# Editing an antibody Fv against a HicB-like antitoxin domain-containing protein

Target sequence: MKSLNDYTIVTRPDDNGTFVAYVPAIAGCHAWGQTPDEAKAELVNVFEMIQEEYQEQGRFFPDDVELVVAHAS

Starting Fv: VH: QVQLVQSGAEVKKPGASVKVSCKASGYTSTIRNANWMRQAPGQGLEWMGWIIRQIDLTTYADKFQGRVTFTLDTSISTAYMELSRLRSDDTAVYYCARRSPAYEGVIDYWGQGTLVTVSS VL: DVVMTQSPLSLPVTLGQPASISCRSSQSLLHINGNNKLHWYLQKPGQSPQLLIYLASNRASGVPDRFSGSGSGTDFTLKISRVEAEDVGVYYCMQNLRLPRTFGQGTKLEIK

In silico complex, binder last:
Amino acid sequence: MKSLNDYTIVTRPDDNGTFVAYVPAIAGCHAWGQTPDEAKAELVNVFEMIQEEYQEQGRFFPDDVELVVAHAS
Amino acid sequence: QVQLVQSGAEVKKPGASVKVSCKASGYTSTIRNANWMRQAPGQGLEWMGWIIRQIDLTTYADKFQGRVTFTLDTSISTAYMELSRLRSDDTAVYYCARRSPAYEGVIDYWGQGTLVTVSS
Amino acid sequence: DVVMTQSPLSLPVTLGQPASISCRSSQSLLHINGNNKLHWYLQKPGQSPQLLIYLASNRASGVPDRFSGSGSGTDFTLKISRVEAEDVGVYYCMQNLRLPRTFGQGTKLEIK
């Protein structure tokens, strides 16, 4: 079973002074909070909820997505 | 059927340190997070902080910053809380607790508590 | 820090009668996802706290339906429709919207 530690987590500010945290590899796996740490804590809850849904459906979580810096040539 | 079993009661002198252990056992014994609370005699509950391995986050409540350290040893499913420079007002029952996915990450599973008495 | 204020702090109740406990927070506990991040615990004499109500109004597994929670934002209520002897203990509200997590002072329920 995959753990949140197996995935890249992105955290960035929102326009309204809150923060969003998300897992690029997993659709719908995002959460908000007033600070980055609070957003990430909520993301743990969201991750576990999505994981339970996949298990009920007999699906497997995807592998992580590698982030690659693209250079314009 | 997660059970959290804490180390036994301790008596310490002012200025000493104490390290409380919290071992998870049961159906899925892997420990990935721990919350730490304390309760002074006849007083209410106080959150000391948490450690969440899944997101590499450790947060200490300001009151304890600089005196407390949380660690996890996943190989033996054990969380630790170490409180240094003990004072008499640190006399309390110390609880570990884990969040439960069944309740959207709300703390549900509590250890039995560890009485730490600090007396001169 | 979010300050949680419970009332009353002492609640003597006649067996079989209703009881009501109030919890007020210094700021809204309503998360952008629509959940109120307010939870209720009971600590029976000599025991560790146990979860009763999560997210303001949901009963935890095994909690009798005489316990109910309500409220939103800053004002929350725990009700016991008919108090039983096993309900004796200290009730705490707790918030997990903000860091640090904070508890109310506790309400001690006793049978008079």
């Amino acid at each position: 079973m995959k753990s949140l530690n197996d995935y890249t987590i992105v955290t960035r500010p929102d326009d309204n002074g809150t923060f969003v945290a998300y897992v690029p590899a997993i659709a719908g796996c995002h959460a908000w909070g007033q600070t980055p740490d609070e957003a990430k804590a909520e993301l743990v809850n969201v991750f576990e909820m999505i994981q339970e849904e996949y298990q009920e459906q007999g699906r497997f979580f995807p592998d992580d997505v590698e982030l690659v810096v693209a250079h314009a040539s | 059927q997660v059970q959290l079993v804490q180390s036994g009661a301790e008596v310490k002198k002012p200025g000493a340190s104490v390290k409380v252990s919290c071992k998870a056992s049961g159906y899925t014994s892997t420990i990935r997070n721990a919350n730490w609370m304390r309760q002074a005699p006849g007083q209410g509950l106080e959150w000391m902080g948490w450690i969440i391995r899944q997101i590499d986050l450790t947060t200490y409540a300001d009151k304890f910053q600089g005196r407390v350290t949380f660690t996890l040893d996943t190989s033996i499913s054990t969380a630790y809380m170490e409180l240094s420079r003990l004072r008499s007002d640190d006399t309390a029952v110390y609880y570990c607790a884990r969040r439960s996915p069944a309740y959207e990450g709300v703390i549900d599973y509590w250890g039995q508590g560890t009485l730490v008495t600090v007396s001169s | 820090d979010v300050v949680m204020t419970q009332s009353p702090l002492s609640l003597p109740v006649t067996l079989g009668q209703p009881a009501s406990i109030s919890c007020r927070s210094s700021q809204s506990l309503l998360h952008i996802n629509g959940n109120n991040k307010l939870h209720w615990y009971l600590q029976k004499p000599g025991q560790s706290p146990q979860l009763l109500i999560y997210l303001a109004s949901n009963r935890a597994s095994g909690v009798p339906d005489r316990f109910s929670g309500s409220g939103s934002g800053t004002d929350f209520t725990l009700k016991i429709s008919r108090v039983e002897a096993e309900d004796v203990g200290v009730y705490y509200c707790m918030q997990n919207l903000r860091l640090p997590r904070t508890f109310g002072q506790g309400t001690k329920l006793e049978i008079k």

The site on this HicB-like protein was mostly helical and strongly acidic. Target residues D37, E38, E42 and E48 lay along a stretch that also offered nonpolar surface at A41 and V44 and an amide at N45. L4, N5, W32 and Q34 extended the site.

Binder residues are marked HC (heavy chain) or LC (light chain), and unmarked residues belong to the target. Numbering is sequential along each chain. All structures and outcomes were computed, so statements about binding are predictions that no experiment has checked. Each step was made on the baseline, meaning the best design up to that point.

## Step 1: HC A102E, HC Y103E and LC K37F

This variant scored far below the starting design. LC K37, in CDR-L1, had formed a salt bridge with E42, while the two CDR-H3 residues had no stable contact. The edited Fv could not be placed reliably. Removing a cation and adding two carboxylates near an acidic site was plausibly unfavorable, though no single edit can be blamed.

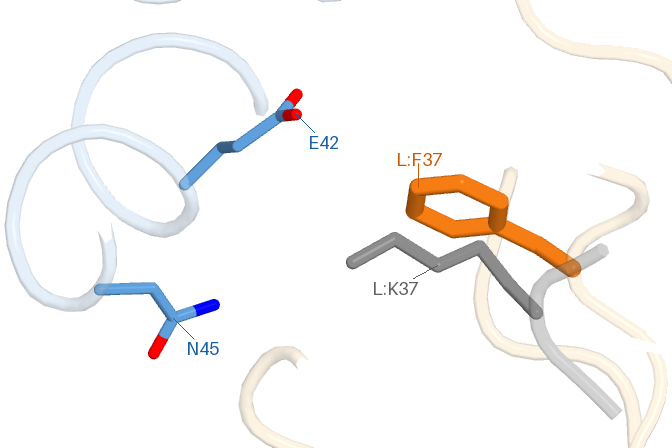
LC K37F near E42 and N45, with the old side chain gray, the new one orange and target residues blue. Throughout, dashed lines are the polar contacts of just the one model drawn; the text counts only contacts that most of the models share.

## Step 2: HC E104D, LC L97I and LC R98S

Predicted affinity hardly moved, and the baseline stayed. HC D104 kept the backbone hydrogen bond to N45 but sat near the like-charged E42. In CDR-L3, LC R98 had packed against Q34 and E38 and paired with the E38 carboxylate, whereas serine only grazed them, as did LC I97. Meanwhile LC R101 picked up a salt bridge to E38, which may have covered the loss.

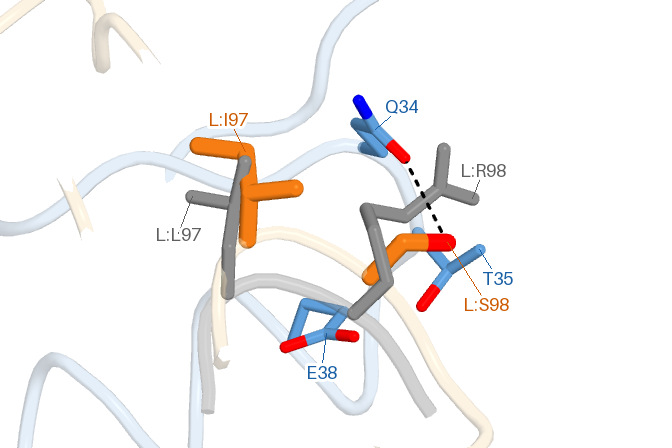
LC R98S and LC L97I with Q34, T35 and E38.

## Step 3: HC R99K, HC E104D and LC L99D

The combination scored about level with the baseline and was not kept. In CDR-H3, HC K99 reproduced the arginine's packing against V44, hydrogen bond to N45 and salt bridge with E48. HC D104 lost the N45 bond and lay near E42. LC D99 retained a backbone hydrogen bond to E38 but replaced leucine's packing with a like charge. New packing of HC I55 against A41 may have offset these costs.

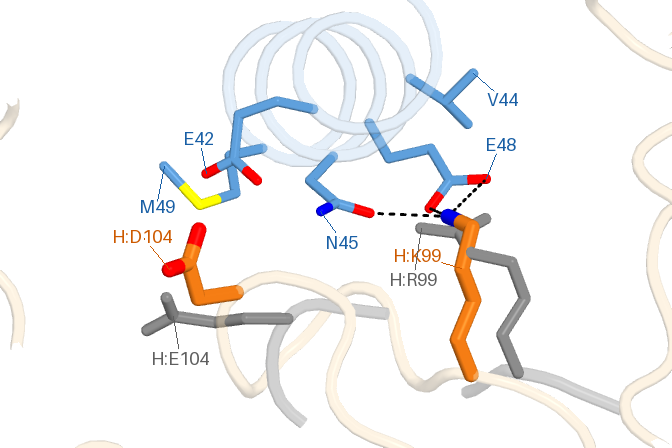
HC R99K and HC E104D with E42, V44, N45, E48 and M49.

## Step 4: HC E104R

Predicted affinity fell sharply. HC E104 had made a backbone hydrogen bond to N45, and the arginine variant had no dependable binding orientation. A cation might seem suited to an acidic target, and a backbone bond needs no particular side chain, so the contacts did not explain the drop.

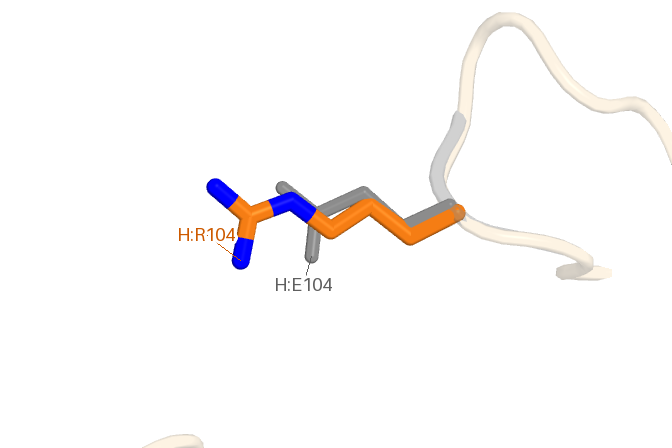
HC E104R laid onto the earlier design's pose, with no target residue close enough to draw.

## Step 5: HC Q54N

This edit was predicted to impair binding. HC Q54, in CDR-H2, had rested against L4, and with asparagine the pose became uncertain. The amide was preserved but sat on a chain one methylene shorter, so reach may have mattered.

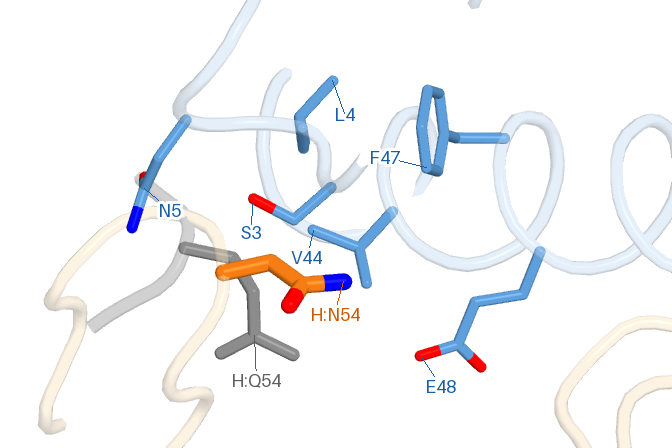
HC Q54N with S3, L4, N5, V44, F47 and E48.

## Step 6: HC I52W, LC H31N and LC R101Y

The trio was inferior by the score. LC H31 had hydrogen-bonded to the W32 backbone, while HC I52 had only brushed V44 and LC R101 had only brushed A41. No trustworthy pose emerged afterward. Tryptophan may have crowded the helix, or asparagine may have missed the backbone bond, but these effects could not be separated.

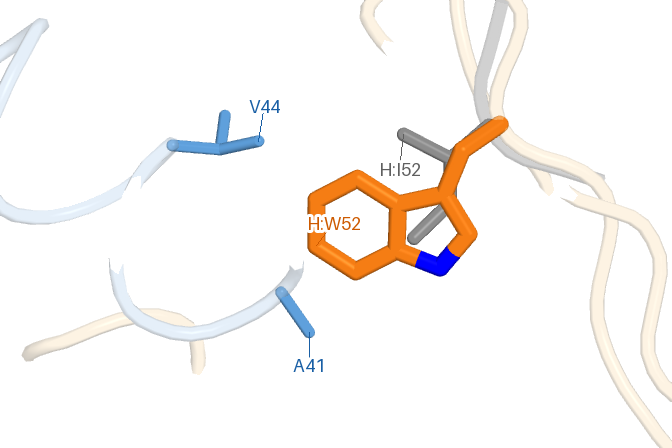
HC I52W beside A41 and V44.

## Step 7: HC E104R, HC V106A and LC R101H

The modelled interface improved greatly, and all three edits entered the baseline. HC R104 kept the backbone bond to N45. HC A106, like the valine before it, had no stable target contact, and LC H101 gave up the arginine's marginal contact with A41. Elsewhere, LC N33 gained a hydrogen bond to E42.

HC E104R alone had scored very poorly, so its effect evidently depended on the accompanying edits. The smaller side chains may have let the loops settle differently, but neither was tested alone.

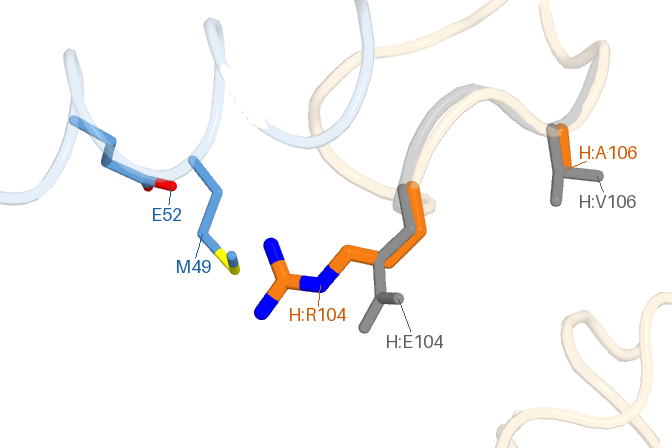
HC E104R and HC V106A with M49 and E52.

## Step 8: HC R53D

The score was essentially unchanged, and the baseline retained arginine. Both residues made a backbone hydrogen bond to N5 from CDR-H2. A contact that relied on the main chain would explain why even a charge reversal was tolerated.

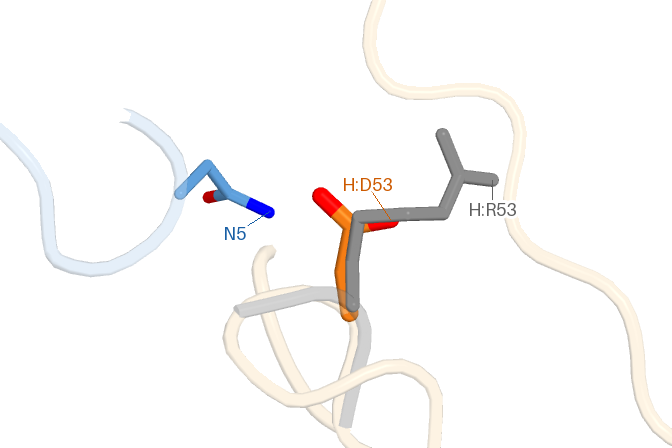
HC R53D next to N5.

## Step 9: LC R98L

Leucine scored far below the baseline. Arginine had supplied both packing against Q34 and E38 and a salt bridge to E38, and the variant could not be positioned with confidence. Leucine offered nonpolar surface but nothing to pair with a carboxylate, probably a poor match for this polar patch.

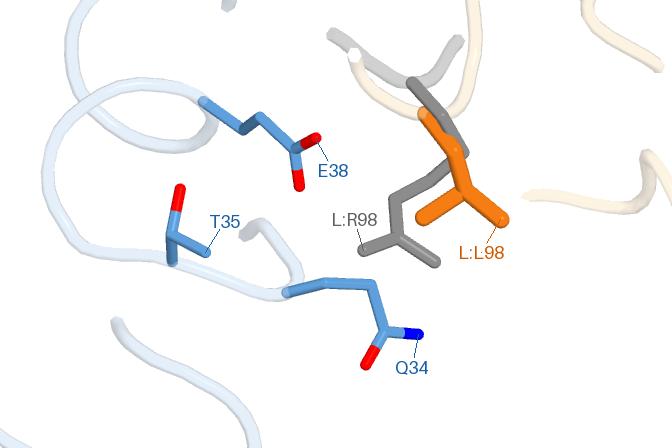
LC R98L with Q34, T35 and E38.

## Step 10: HC P101L

The modelled interface deteriorated. Proline and leucine both packed against E48, so the contacts gave no clear reason. Proline restricts the backbone and may have helped hold CDR-H3 in a useful shape.

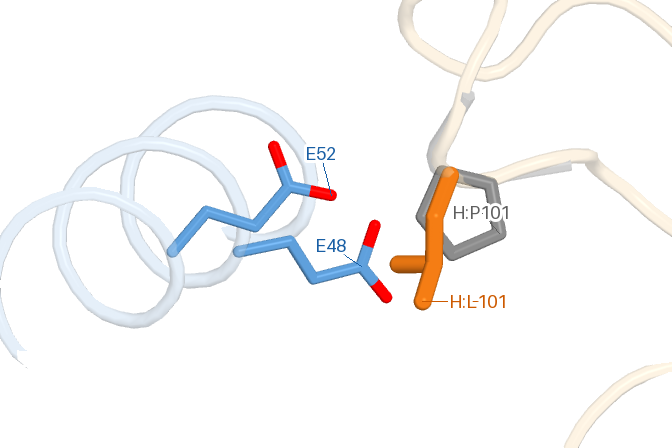
HC P101L near E48 and E52.

## Step 11: LC R98Y

Tyrosine was predicted to impair binding severely. The arginine's contacts with Q34 and E38 gave way to an unreliable pose. Tyrosine is large and can donate a hydrogen bond, but those properties apparently could not replace a charged guanidinium group.

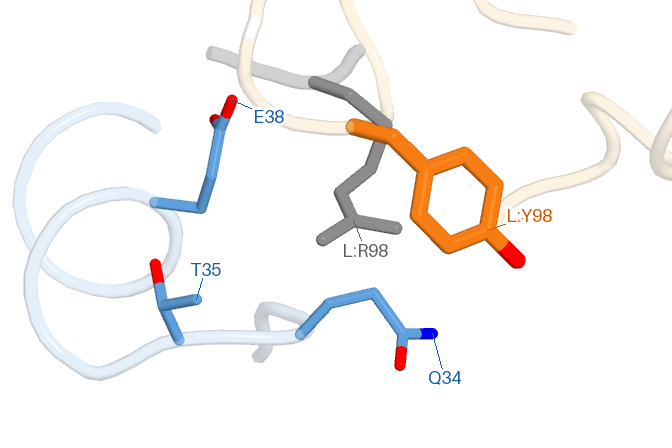
LC R98Y with Q34, T35 and E38.

## Step 12: LC L99T

Predicted affinity fell steeply. Threonine kept the backbone hydrogen bond to E38 and added another hydrogen bond to it, but lost leucine's packing. That packing may have been worth more than a polar bond competing with water. However, aspartate had also lost it in step 3 without a net penalty, among other edits on an earlier baseline, so the need for leucine may depend on context.

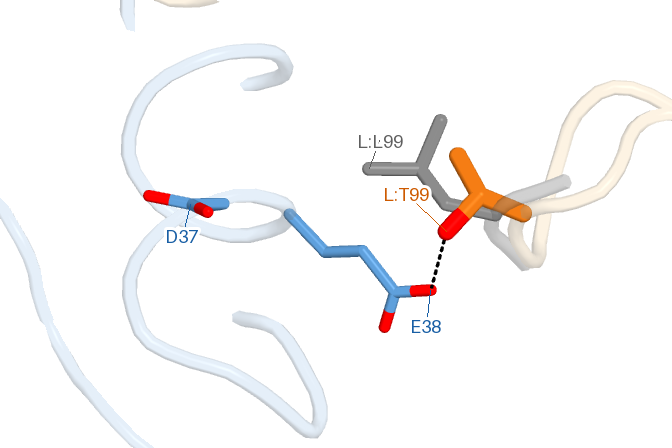
LC L99T beside D37 and E38.

## Step 13: HC L57I

Isoleucine was inferior by the score. HC L57, in CDR-H2, had packed against D37, and its isomer touched both D37 and K40. The added contact therefore brought no net benefit. Branching closer to the backbone may have fitted less comfortably, though the contacts did not show this.

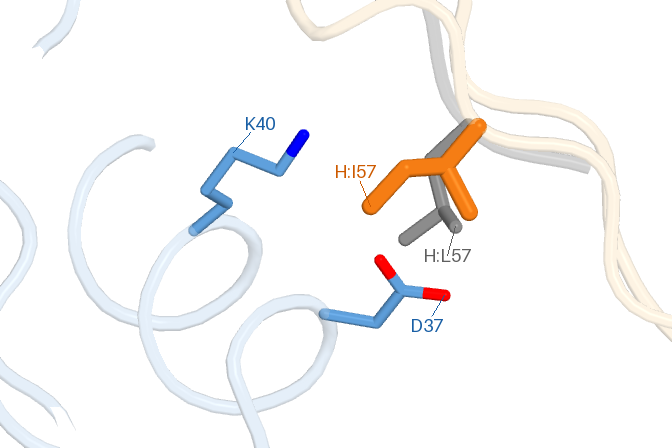
HC L57I with D37 and K40.

## Step 14: LC R98K

Lysine scored far below arginine. It preserved the positive charge, yet no reliable pose remained to show contacts with Q34 or E38. Arginine's reach and flat, multiply hydrogen-bonding head probably mattered as well as its charge.

Serine had been tolerated here in step 2, when LC R101 stepped in at E38. That residue was now histidine, which may explain why leucine, tyrosine and lysine were all so costly.

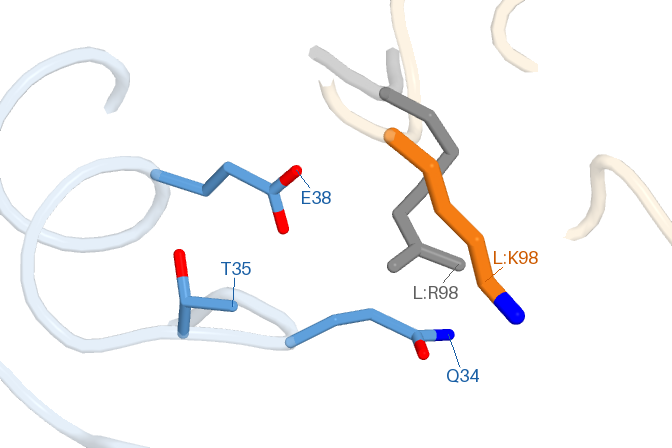
LC R98K with Q34, T35 and E38.

## Step 15: LC N96E

Predicted affinity rose, and the edit joined the baseline. Neither asparagine nor glutamate made a persistent target contact from this CDR-L3 position. The gain was presumably indirect, perhaps through the shape of the loop carrying LC R98 and LC L99.

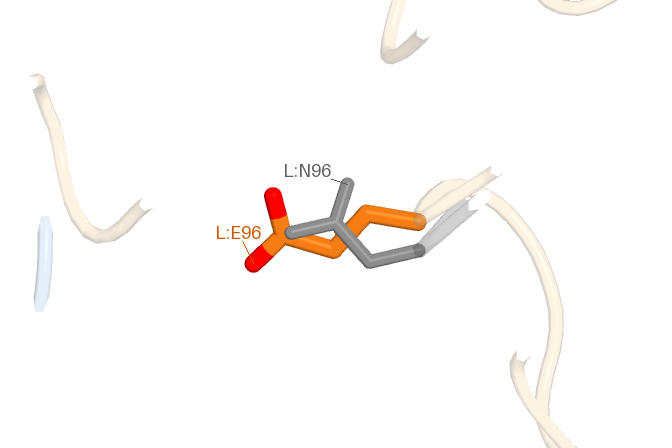
LC N96E, with no target residue close enough to draw.

## The resulting design

Best Fv overall: VH: QVQLVQSGAEVKKPGASVKVSCKASGYTSTIRNANWMRQAPGQGLEWMGWIIRQIDLTTYADKFQGRVTFTLDTSISTAYMELSRLRSDDTAVYYCARRSPAYRGAIDYWGQGTLVTVSS VL: DVVMTQSPLSLPVTLGQPASISCRSSQSLLHINGNNKLHWYLQKPGQSPQLLIYLASNRASGVPDRFSGSGSGTDFTLKISRVEAEDVGVYYCMQELRLPHTFGQGTKLEIK

This design carried HC E104R, HC V106A, LC N96E and LC R101H. It was far superior to the start by the score, although its modelled interface was only moderately confident. Of the edited residues, only HC R104 made a steady target contact, and that was a backbone hydrogen bond.

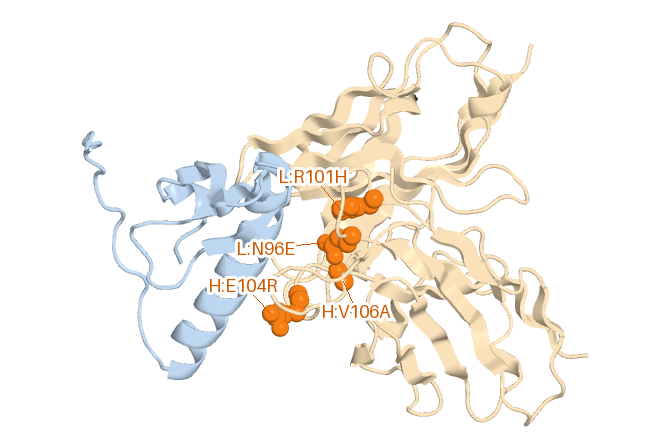
The whole final complex, with the target pale blue, the binder pale orange and side chains that differ from the start as orange spheres.

## What this target wants from a binder

The predictions favored well-placed cations along the acidic helix: LC R98 at E38, LC K37 at E42 and HC R99 at E48. LC position 98 needed arginine once LC R101 was gone, whereas lysine reproduced the contacts of HC R99 within a combined edit.

Packing came from HC W50 and HC I55 around A41 and V44, and from LC I32 at W32. Single edits supported keeping the longer amide of HC Q54, the leucines HC L57 and LC L99, and the ring of HC P101. LC H31 and LC N33 supplied hydrogen bonds to W32 and E42, while HC position 53 accepted either charge.

The predictions argued against removing a salt bridge with no substitute nearby, trading packing for a hydrogen bond at LC L99, or assuming that conservative swaps are harmless. They favored preserving the main contact side chains and varying the neighboring CDR3 positions, including in combination.